Editing a minibinder against a peptidase A2 domain-containing protein

The target is a peptidase A2 domain-containing protein from Caulobacteraceae: MPNESVGFKSGLGGLSAADMLVQIGPTVHVDIGRKSRSEPGKAPDLAGKRIKALIDTGAGGDCIDETLAQELRLPATEKGVISGVGGRHEAVIYTARLYVPALDRLLFQQFTGVRLAEGEQLHRVLLGRTFLRHYRMSYDGVSGQVELSTGED

The starting binder, which serves as the first reference: MEEVLKEFLEFLEELFEDDKEKAEKYKKKSRKIFKYHEKYAKVKGYPVKATLTVYMGDSYMVILEVGGISLEAKTKTKESLKKFIEDYIEDSNN

The two are predicted to dock like this:
């Protein structure tokens, strides 16, 4: 599979692609929901929502905005503990289906609920190192380009 | 694929050992789900490839990769893993 771009190929509004990468971060569109209906050869229908996800090497696991999880009525399976700058906090663990159209990848997994809706948050999902373990990532801060590829030849 | 399916069915037997009727129901549904993933991979031109990792001890974990579909959970209790698997199986084969 060839590379998939999750960075910025050109600037916007007087900002360079590199500036966009700094301000926004590597971004991919995802569909997220609690169901999966599909036919062979077609993209899955999750009966959910298309949103932006941040690719976040600083996060161990994948996270979802609490408000979005509640909007989608995702099952809450357990409570967990997260560590951040402010210390350790209790968090709800949700289950969801997530489809990444650019990668044609369907994930059925747990997501840690976090508060992403405070302020003007562009991303409603964080895809952390548990997601990235399946890809090679090239991050070029000079050009603003970020690429993901599989380990398959 | 056939070997990973076998391992997954054995996992279901162990996970649902307290409810044999459910175990058999989910094994039957899982065979259909795996056939579906195989067909999807062939239509898309993906390798028909699968891997499975399970752990059931002081915590519970499943990682299943079948074609372009990934299933992953780590839970503190057996009941949470059972619920996760039920949600996967029942919603994947409508």
């Amino acid at each position: 599979m060839p590379n998939e771009s999750v960075g910025f190929k050109s600037g916007l509004g007087g900002l360079s692609a590199a500036d966009m990468l700094v301000q926004i971060g590597p971004t991919v569109h995802v569909d997220i929901g609690r169901k999966s209906r599909s036919e062979p050869g077609k993209a899955p229908d999750l009966a959910g929502k298309r949103i932006k996800a941040l690719i976040d090497t600083g996060a161990g696991g994948d996270c979802i905005d609490e408000t979005l999880a509640q909007e989608l009525r995702l099952p809450a399976t357990e409570k967990g503990v997260i560590s951040g700058v402010g210390g350790r906090h209790e968090a709800v663990i949700y289950t969801a289906r997530l489809y990444v159209p650019a990668l044609d990848r369907l994930l059925f997994q747990q997501f840690t609920g976090v508060r992403l809706a405070e302020g003007e948050q562009l991303h409603r999902v964080l895809l952390g190192r548990t997601f990235l373990r399946h890809y090679r990532m090239s991050y070029d801060g000079v050009s603003g380009q970020v690429e993901l590829s599989t380990g398959e030849d | 694929m056939e070997e990973v399916l076998k391992e997954f069915l054995e996992f279901l037997e162990e996970l649902f050992e307290d409810d044999k009727e459910k175990a058999e129901k989910y094994k039957k549904k899982s065979r259909k789900i795996f056939k579906y993933h195989e067909k999807y991979a062939k239509v898309k031109g993906y390798p028909v490839k699968a891997t499975l990792t399970v752990y059931m001890g002081d915590s519970y974990m499943v990682i299943l990769e079948v074609g372009g579909i990934s299933l992953e959970a780590k839970t503190k209790t057996k009941e949470s893993l059972k619920k996760f698997i039920e949600d996967y199986i029942e919603d994947s084969n409508n």

Nothing here was tested at the bench, so every structure and every effect on binding is a model's prediction.

1. What do E65→N and K74→M do, when the binder's E65 forms a salt bridge with target R105 and its K74 hydrogen-bonds through the backbone to target Q110? Prediction: The pair is computed to be neutral, and the reference stays. N65 hydrogen-bonds to R105 and M74 keeps the backbone bond, though binder S80 stops packing against target E78. An uncharged partner seems to suffice for R105, and a backbone bond can survive a change of side chain.

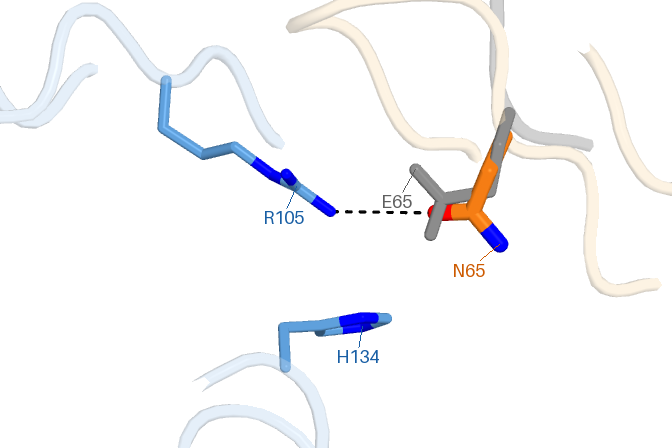
E65→N beside target R105 and H134, with the old side chain in gray, the new one in orange and target residues in blue. These views use one predicted model apiece and draw its polar contacts as dashes; some don't hold up in repeat predictions, and the text doesn't count them.

2. In the binder's third helix, F84 rests against target T95, F108 and Q109, and D91 pairs with target R97. How does a mutant with F84→Y and D91→E fare? Prediction: The predicted effect is strongly negative. The model cannot place this mutant on the target with confidence, so its contacts are unknown. The added hydroxyl may be awkward to bury near F108, or the longer acid may sit poorly against R97; the two edits cannot be separated.

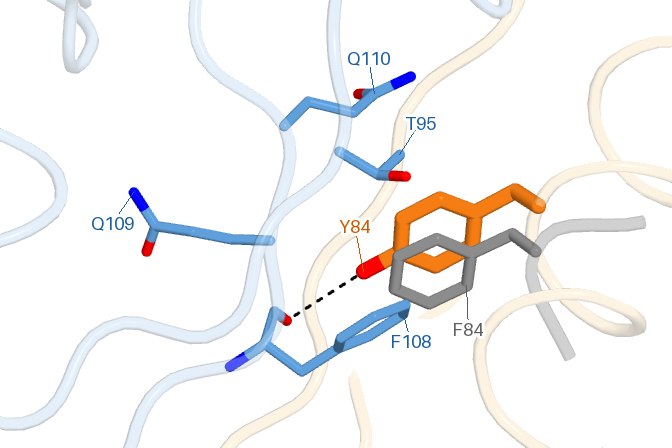
F84→Y with target T95, F108, Q109 and Q110.

3. What about L71→F, which puts a ring in place of a leucine in the binder's third strand that leans on target F108? Prediction: This edit is computed to be unfavorable, and no reliable binding arrangement emerges. Both side chains are hydrophobic, so shape is the likelier problem. A broad, rigid ring may not fit where leucine does, right where the binder's strand meets the target's.

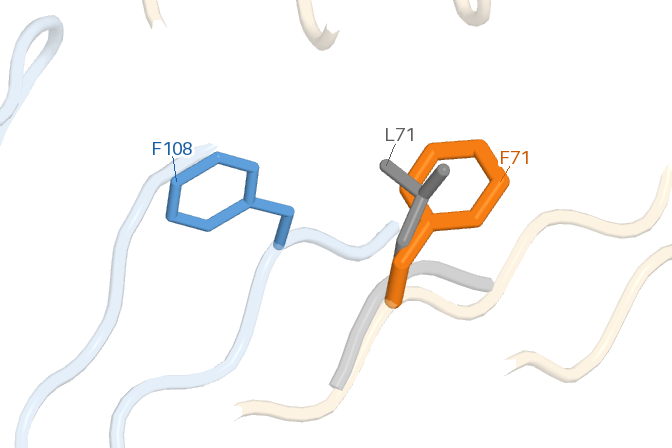
L71→F next to target F108.

4. On the same strand, binder S70 makes backbone hydrogen bonds with target L106 and F108, and binder E72 does so with F108. What follows from S70→F with E72→V? Prediction: The pair is computed to be highly unfavorable, leaving the binder's placement uncertain. Backbone bonds alone do not explain this, since both new residues could still make them. Perhaps hydrophobic side chains suit the nearby target R105 and R133 poorly, or the ring crowds the paired strands.

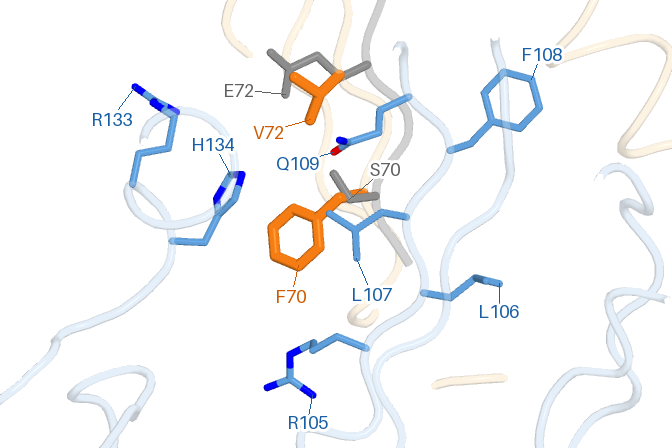
S70→F and E72→V beside target residues R105 to Q109, R133 and H134.

5. How does the binder respond to Y36→F and F84→L? Its Y36, in the second helix, hydrogen-bonds to target S38 and lies along S38, E39 and P40, while its F84 touches target T95, F108 and Q109. Prediction: The predicted effect is negligible, and neither edit is kept. F36 retains the packing without the hydrogen bond, and L84 meets F108 and Q110. Binder K76 loses its packing on target E78 and its bond to target K79. Apparently the hydroxyl at 36 is dispensable, and a smaller hydrophobic residue can cover F108 from 84.

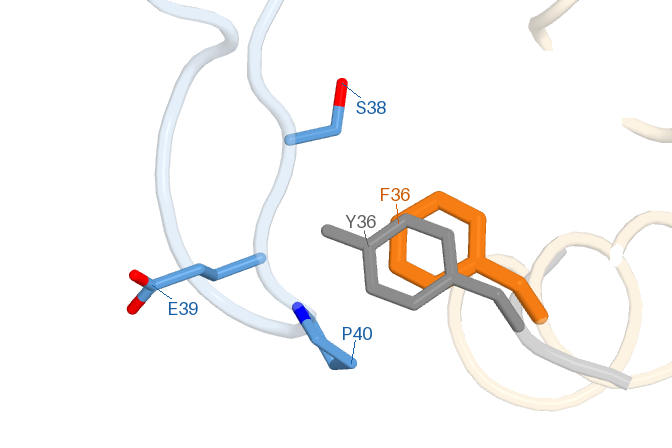
Y36→F along target S38, E39 and P40.

6. What comes of D87→V, at a spot in the binder's third helix where aspartate only grazes target P75, R97 and F108? Prediction: The edit is computed to be favorable, and this mutant becomes the reference. V87 nestles against P75 and F108. Elsewhere, binder K83 now touches target T77 and binder D91 forms a salt bridge with target R34, while the bond from binder K76 to target K79 disappears. Proline and phenylalanine offer a nonpolar surface, which valine can probably cover without the cost of stripping water from a charge.

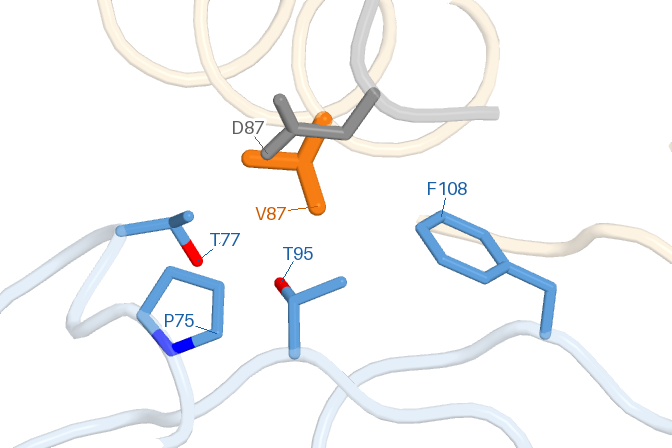
D87→V with target P75, T77, T95 and F108.

7. Does it matter if E65→D shortens the acid in the binder's second strand that pairs with target R105? Prediction: The predicted effect is close to nil, so the reference keeps E65. D65 forms the same salt bridge. Arginine's long, flexible side chain can presumably accommodate either length of acid.

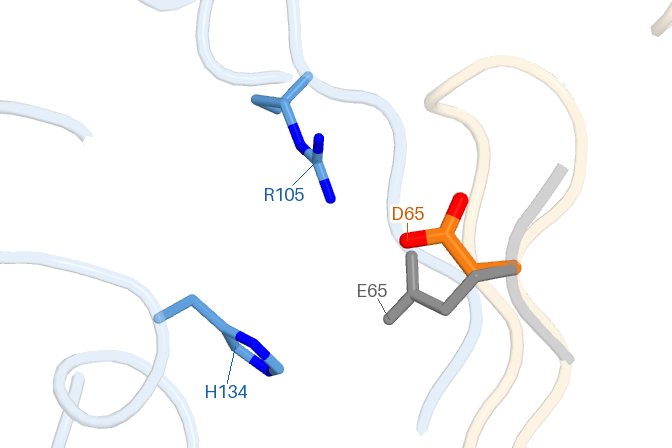
E65→D near target R105 and H134.

8. In the current reference, binder E72 adds a salt bridge with target R133 to its backbone bond with F108, and binder S80 bonds to the backbone of target T77 and touches E78. What is the result of E72→Q with S80→N? Prediction: The predicted effect is sharply negative, and the model settles on no trustworthy complex. Glutamine is about the size of glutamate but has no charge to offer R133, which is one plausible cause. Asparagine could also be too large for the space beside T77 and E78.

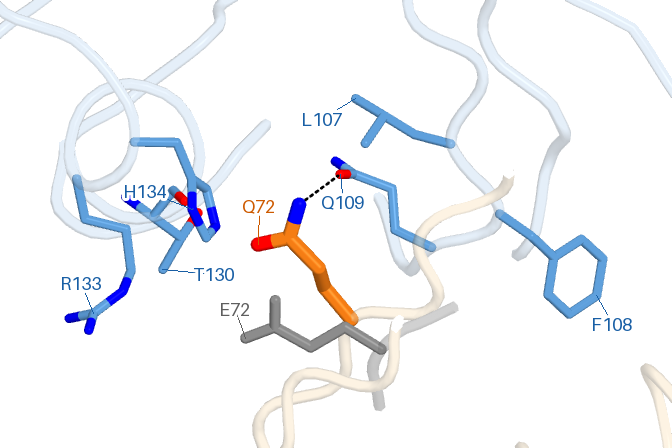
E72→Q with target L107, F108, Q109, R133 and H134.

9. And if L71→I and E72→I put isoleucine at both the binder position that packs against target F108 and the one that bonds to its backbone and pairs with target R133? Prediction: This mutant is computed to be very unfavorable. I71 still touches F108 and I72 keeps the backbone bond, but the R133 salt bridge is gone, as is the contact between binder Y36 and target E39. Every mutant lacking E72 so far has fared badly, which suggests that its charge matters. Each carries a second edit, however, and position 71 has already proved sensitive to shape.

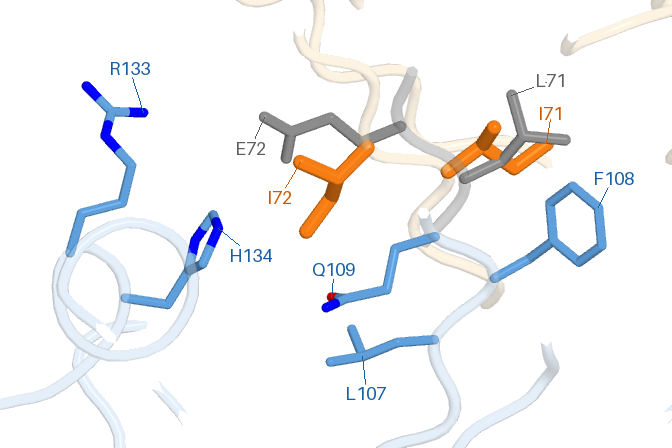
L71→I and E72→I near target L107, F108, Q109, R133 and H134.

10. Near the binder's C-terminus, N93 only brushes target S36. What does N93→F change? Prediction: The edit is computed to be neutral and is not adopted. F93 remains just as marginal a neighbor of S36. A large hydrophobic side chain probably adds little when it has almost no target surface to cover.

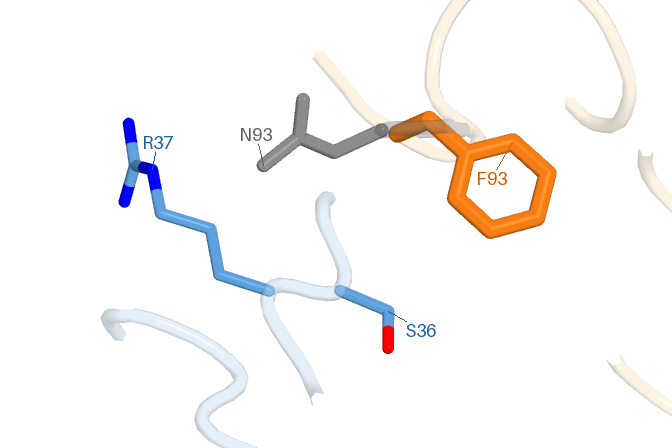
N93→F near target S36 and R37.

11. What happens with A41→N and G68→N? Binder A41, in the second helix, has no lasting contact with the target, and binder G68, in the loop before the third strand, shares a backbone hydrogen bond with target L106. Prediction: The predicted effect is positive, and both edits pass into the new reference. N68 keeps the L106 bond and adds hydrogen bonds to the backbone of target L103 and D104. N41 makes no stable contact, and binder Y36 comes away from target E39. Asparagine can adopt many of glycine's turn geometries while offering an amide for bonding, so position 68 is the likelier source of the gain, though neither edit is tried alone.

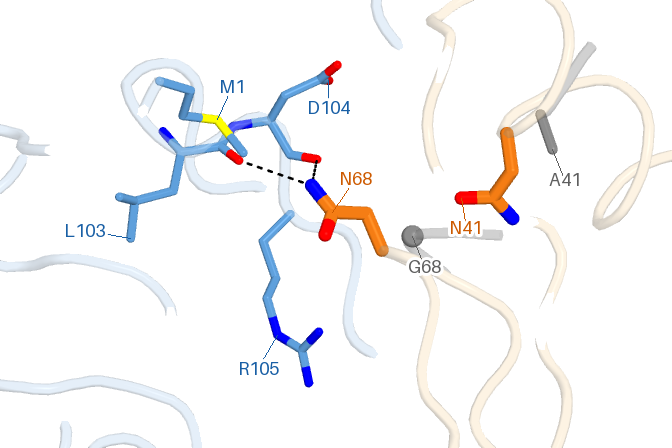
G68→N and A41→N, with target M1, L103, D104 and R105.

12. How does V43→I play out, where a valine of the binder's second helix sits against target G41? Prediction: It is computed to make little difference, and the reference is unchanged. I43 reaches target P40 as well as G41, but binder K44 no longer packs against target D104 and binder S70 loses a hydrogen bond to target R105. The extra packing may simply be offset by these losses.

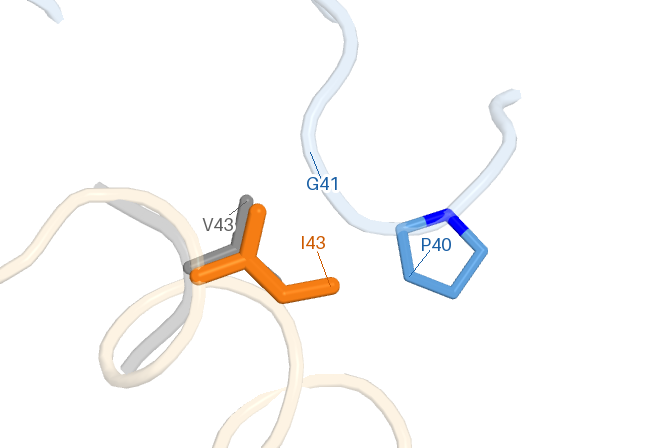
V43→I against target P40 and G41.

13. What if V43→I comes with E65→D, given that binder V43 touches target G41 and binder E65 now only skims target H134? Prediction: The combination is computed to be neutral, and it is set aside. I43 again spans P40 and G41, while D65 lies at the fringe of target R105. Binder Y40 takes up packing against target D104 as binder K44 gives it up. These look like exchanges of similar worth.

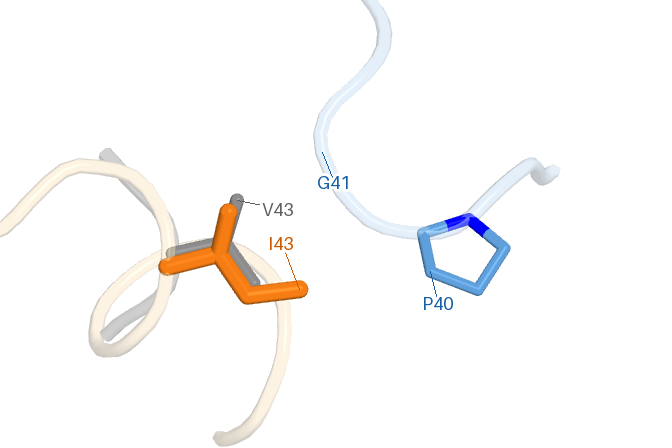
V43→I beside target P40 and G41.

14. Taken alone in this reference, what does E65→D do to a binder position that scarcely reaches target H134? Prediction: The predicted effect is again negligible. D65 makes only glancing contact with target R105, R133 and H134, and the backbone of binder G67 gains a hydrogen bond to R105. The acid seems too loosely engaged with this basic patch for its length to count.

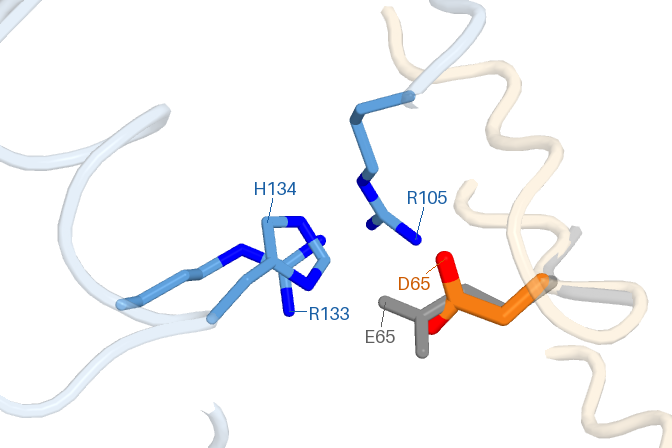
E65→D with target R105, R133 and H134.

15. Binder A23, in the second helix, has no regular partner on the target, and binder E65 sits at the edge of target H134. How do A23→L and E65→D do together? Prediction: The mutant is computed to be on a par with the reference, which stays. L23 finds no partner either, D65 grazes target R105 and H134, and the bond from binder G67 to R105 reappears. Added bulk away from the interface probably has nothing to contribute there.

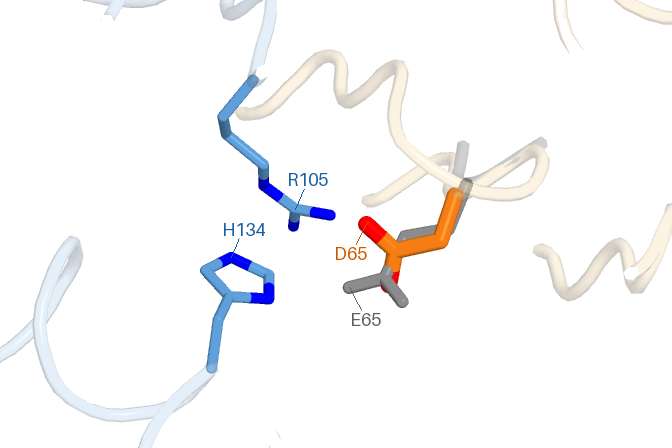
E65→D beside target R105 and H134.

16. What is the effect of V87→M, which lengthens the binder side chain resting on target P75 and F108? Prediction: The edit is computed to be neutral, so valine remains. M87 keeps P75 but trades F108 for target T77 and T95. Binder Y40 gains packing on target D104 and binder E65 bonds to target H134, while binder K39 leaves target P40 and binder K44 loses its packing and salt bridge with D104. Nonpolar character seems to matter more at 87 than exact shape.

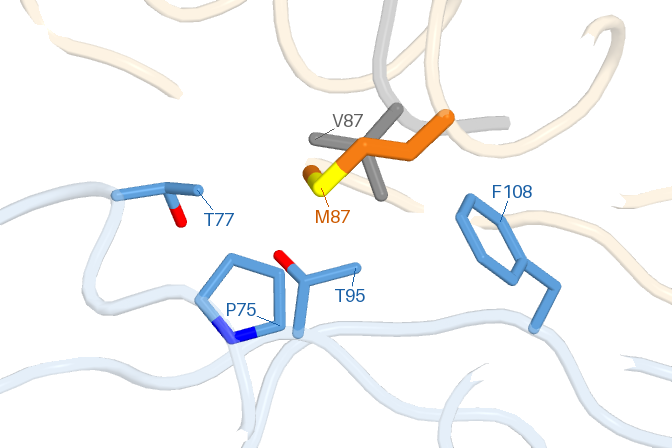
V87→M among target P75, T77, T95 and F108.

17. How does E65→D fare with I89→L, when binder E65 hardly meets target H134 and binder I89, in the third helix, keeps no consistent target contact? Prediction: The predicted effect is neither positive nor negative, and the reference holds. D65 forms a salt bridge with target R105, and L89 still has no steady contact. Binder Y40 and N68 pack against target D104, and binder K76 bonds to the backbone of target K79. Meanwhile binder Y36 loses its bond to target S38, and binder K44 its hold on D104. The gains and losses plausibly cancel.

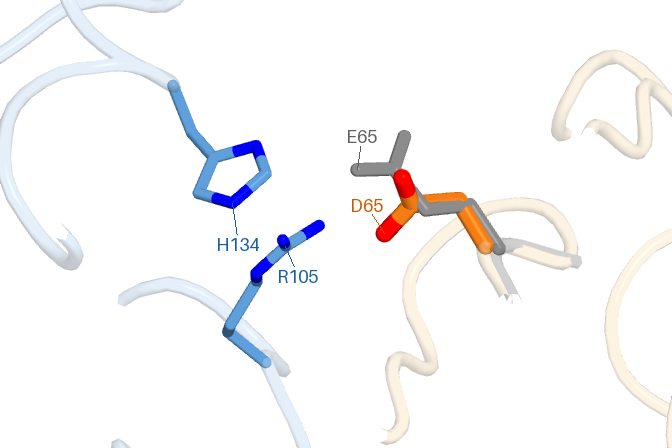
E65→D next to target R105 and H134.

The best design overall is mutant 11, which carries A41→N, G68→N and D87→V and is predicted to be far better than the start, with a confidently modelled interface: MEEVLKEFLEFLEELFEDDKEKAEKYKKKSRKIFKYHEKYNKVKGYPVKATLTVYMGDSYMVILEVGNISLEAKTKTKESLKKFIEVYIEDSNN

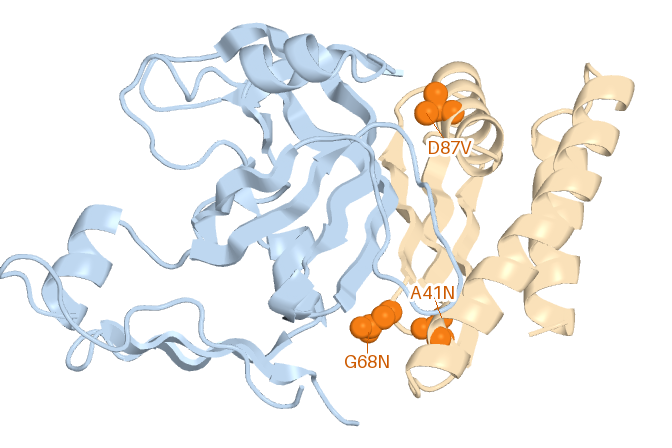
The whole final complex, with the target in pale blue, the binder in pale orange and side chains that differ from the start as orange spheres.

What does this target want from a binder? The predictions favor a strand, here binder residues 68 to 74, that pairs through its backbone with target L106, F108 and Q110. Along it they favor leucine at 71 against target F108, a small polar serine at 70 near target R105, and glutamate at 72 facing target R133. Asparagine at 68 appears to extend the bonding to target L103 and D104. The evidence for 68, 70 and 72 comes only from paired edits.

They also favor a nonpolar cover for target F108 and P75, supplied by binder F84, V87 and Y88. Valine or methionine at 87 is preferred to aspartate, and leucine appears acceptable at 84. On the flanks, binder Y40, K44 and Y46 gather around target D104, while binder T75, K76 and S80 meet target E78.

The predictions argue against phenylalanine at 71, against the combination of Y84 and E91, and, with less certainty about the cause, against giving up the charge at 72 or enlarging the serines at 70 and 80. The edits tried at binder positions 23, 36, 43, 65, 74, 89 and 93 bring no computed gain, even when they add a contact.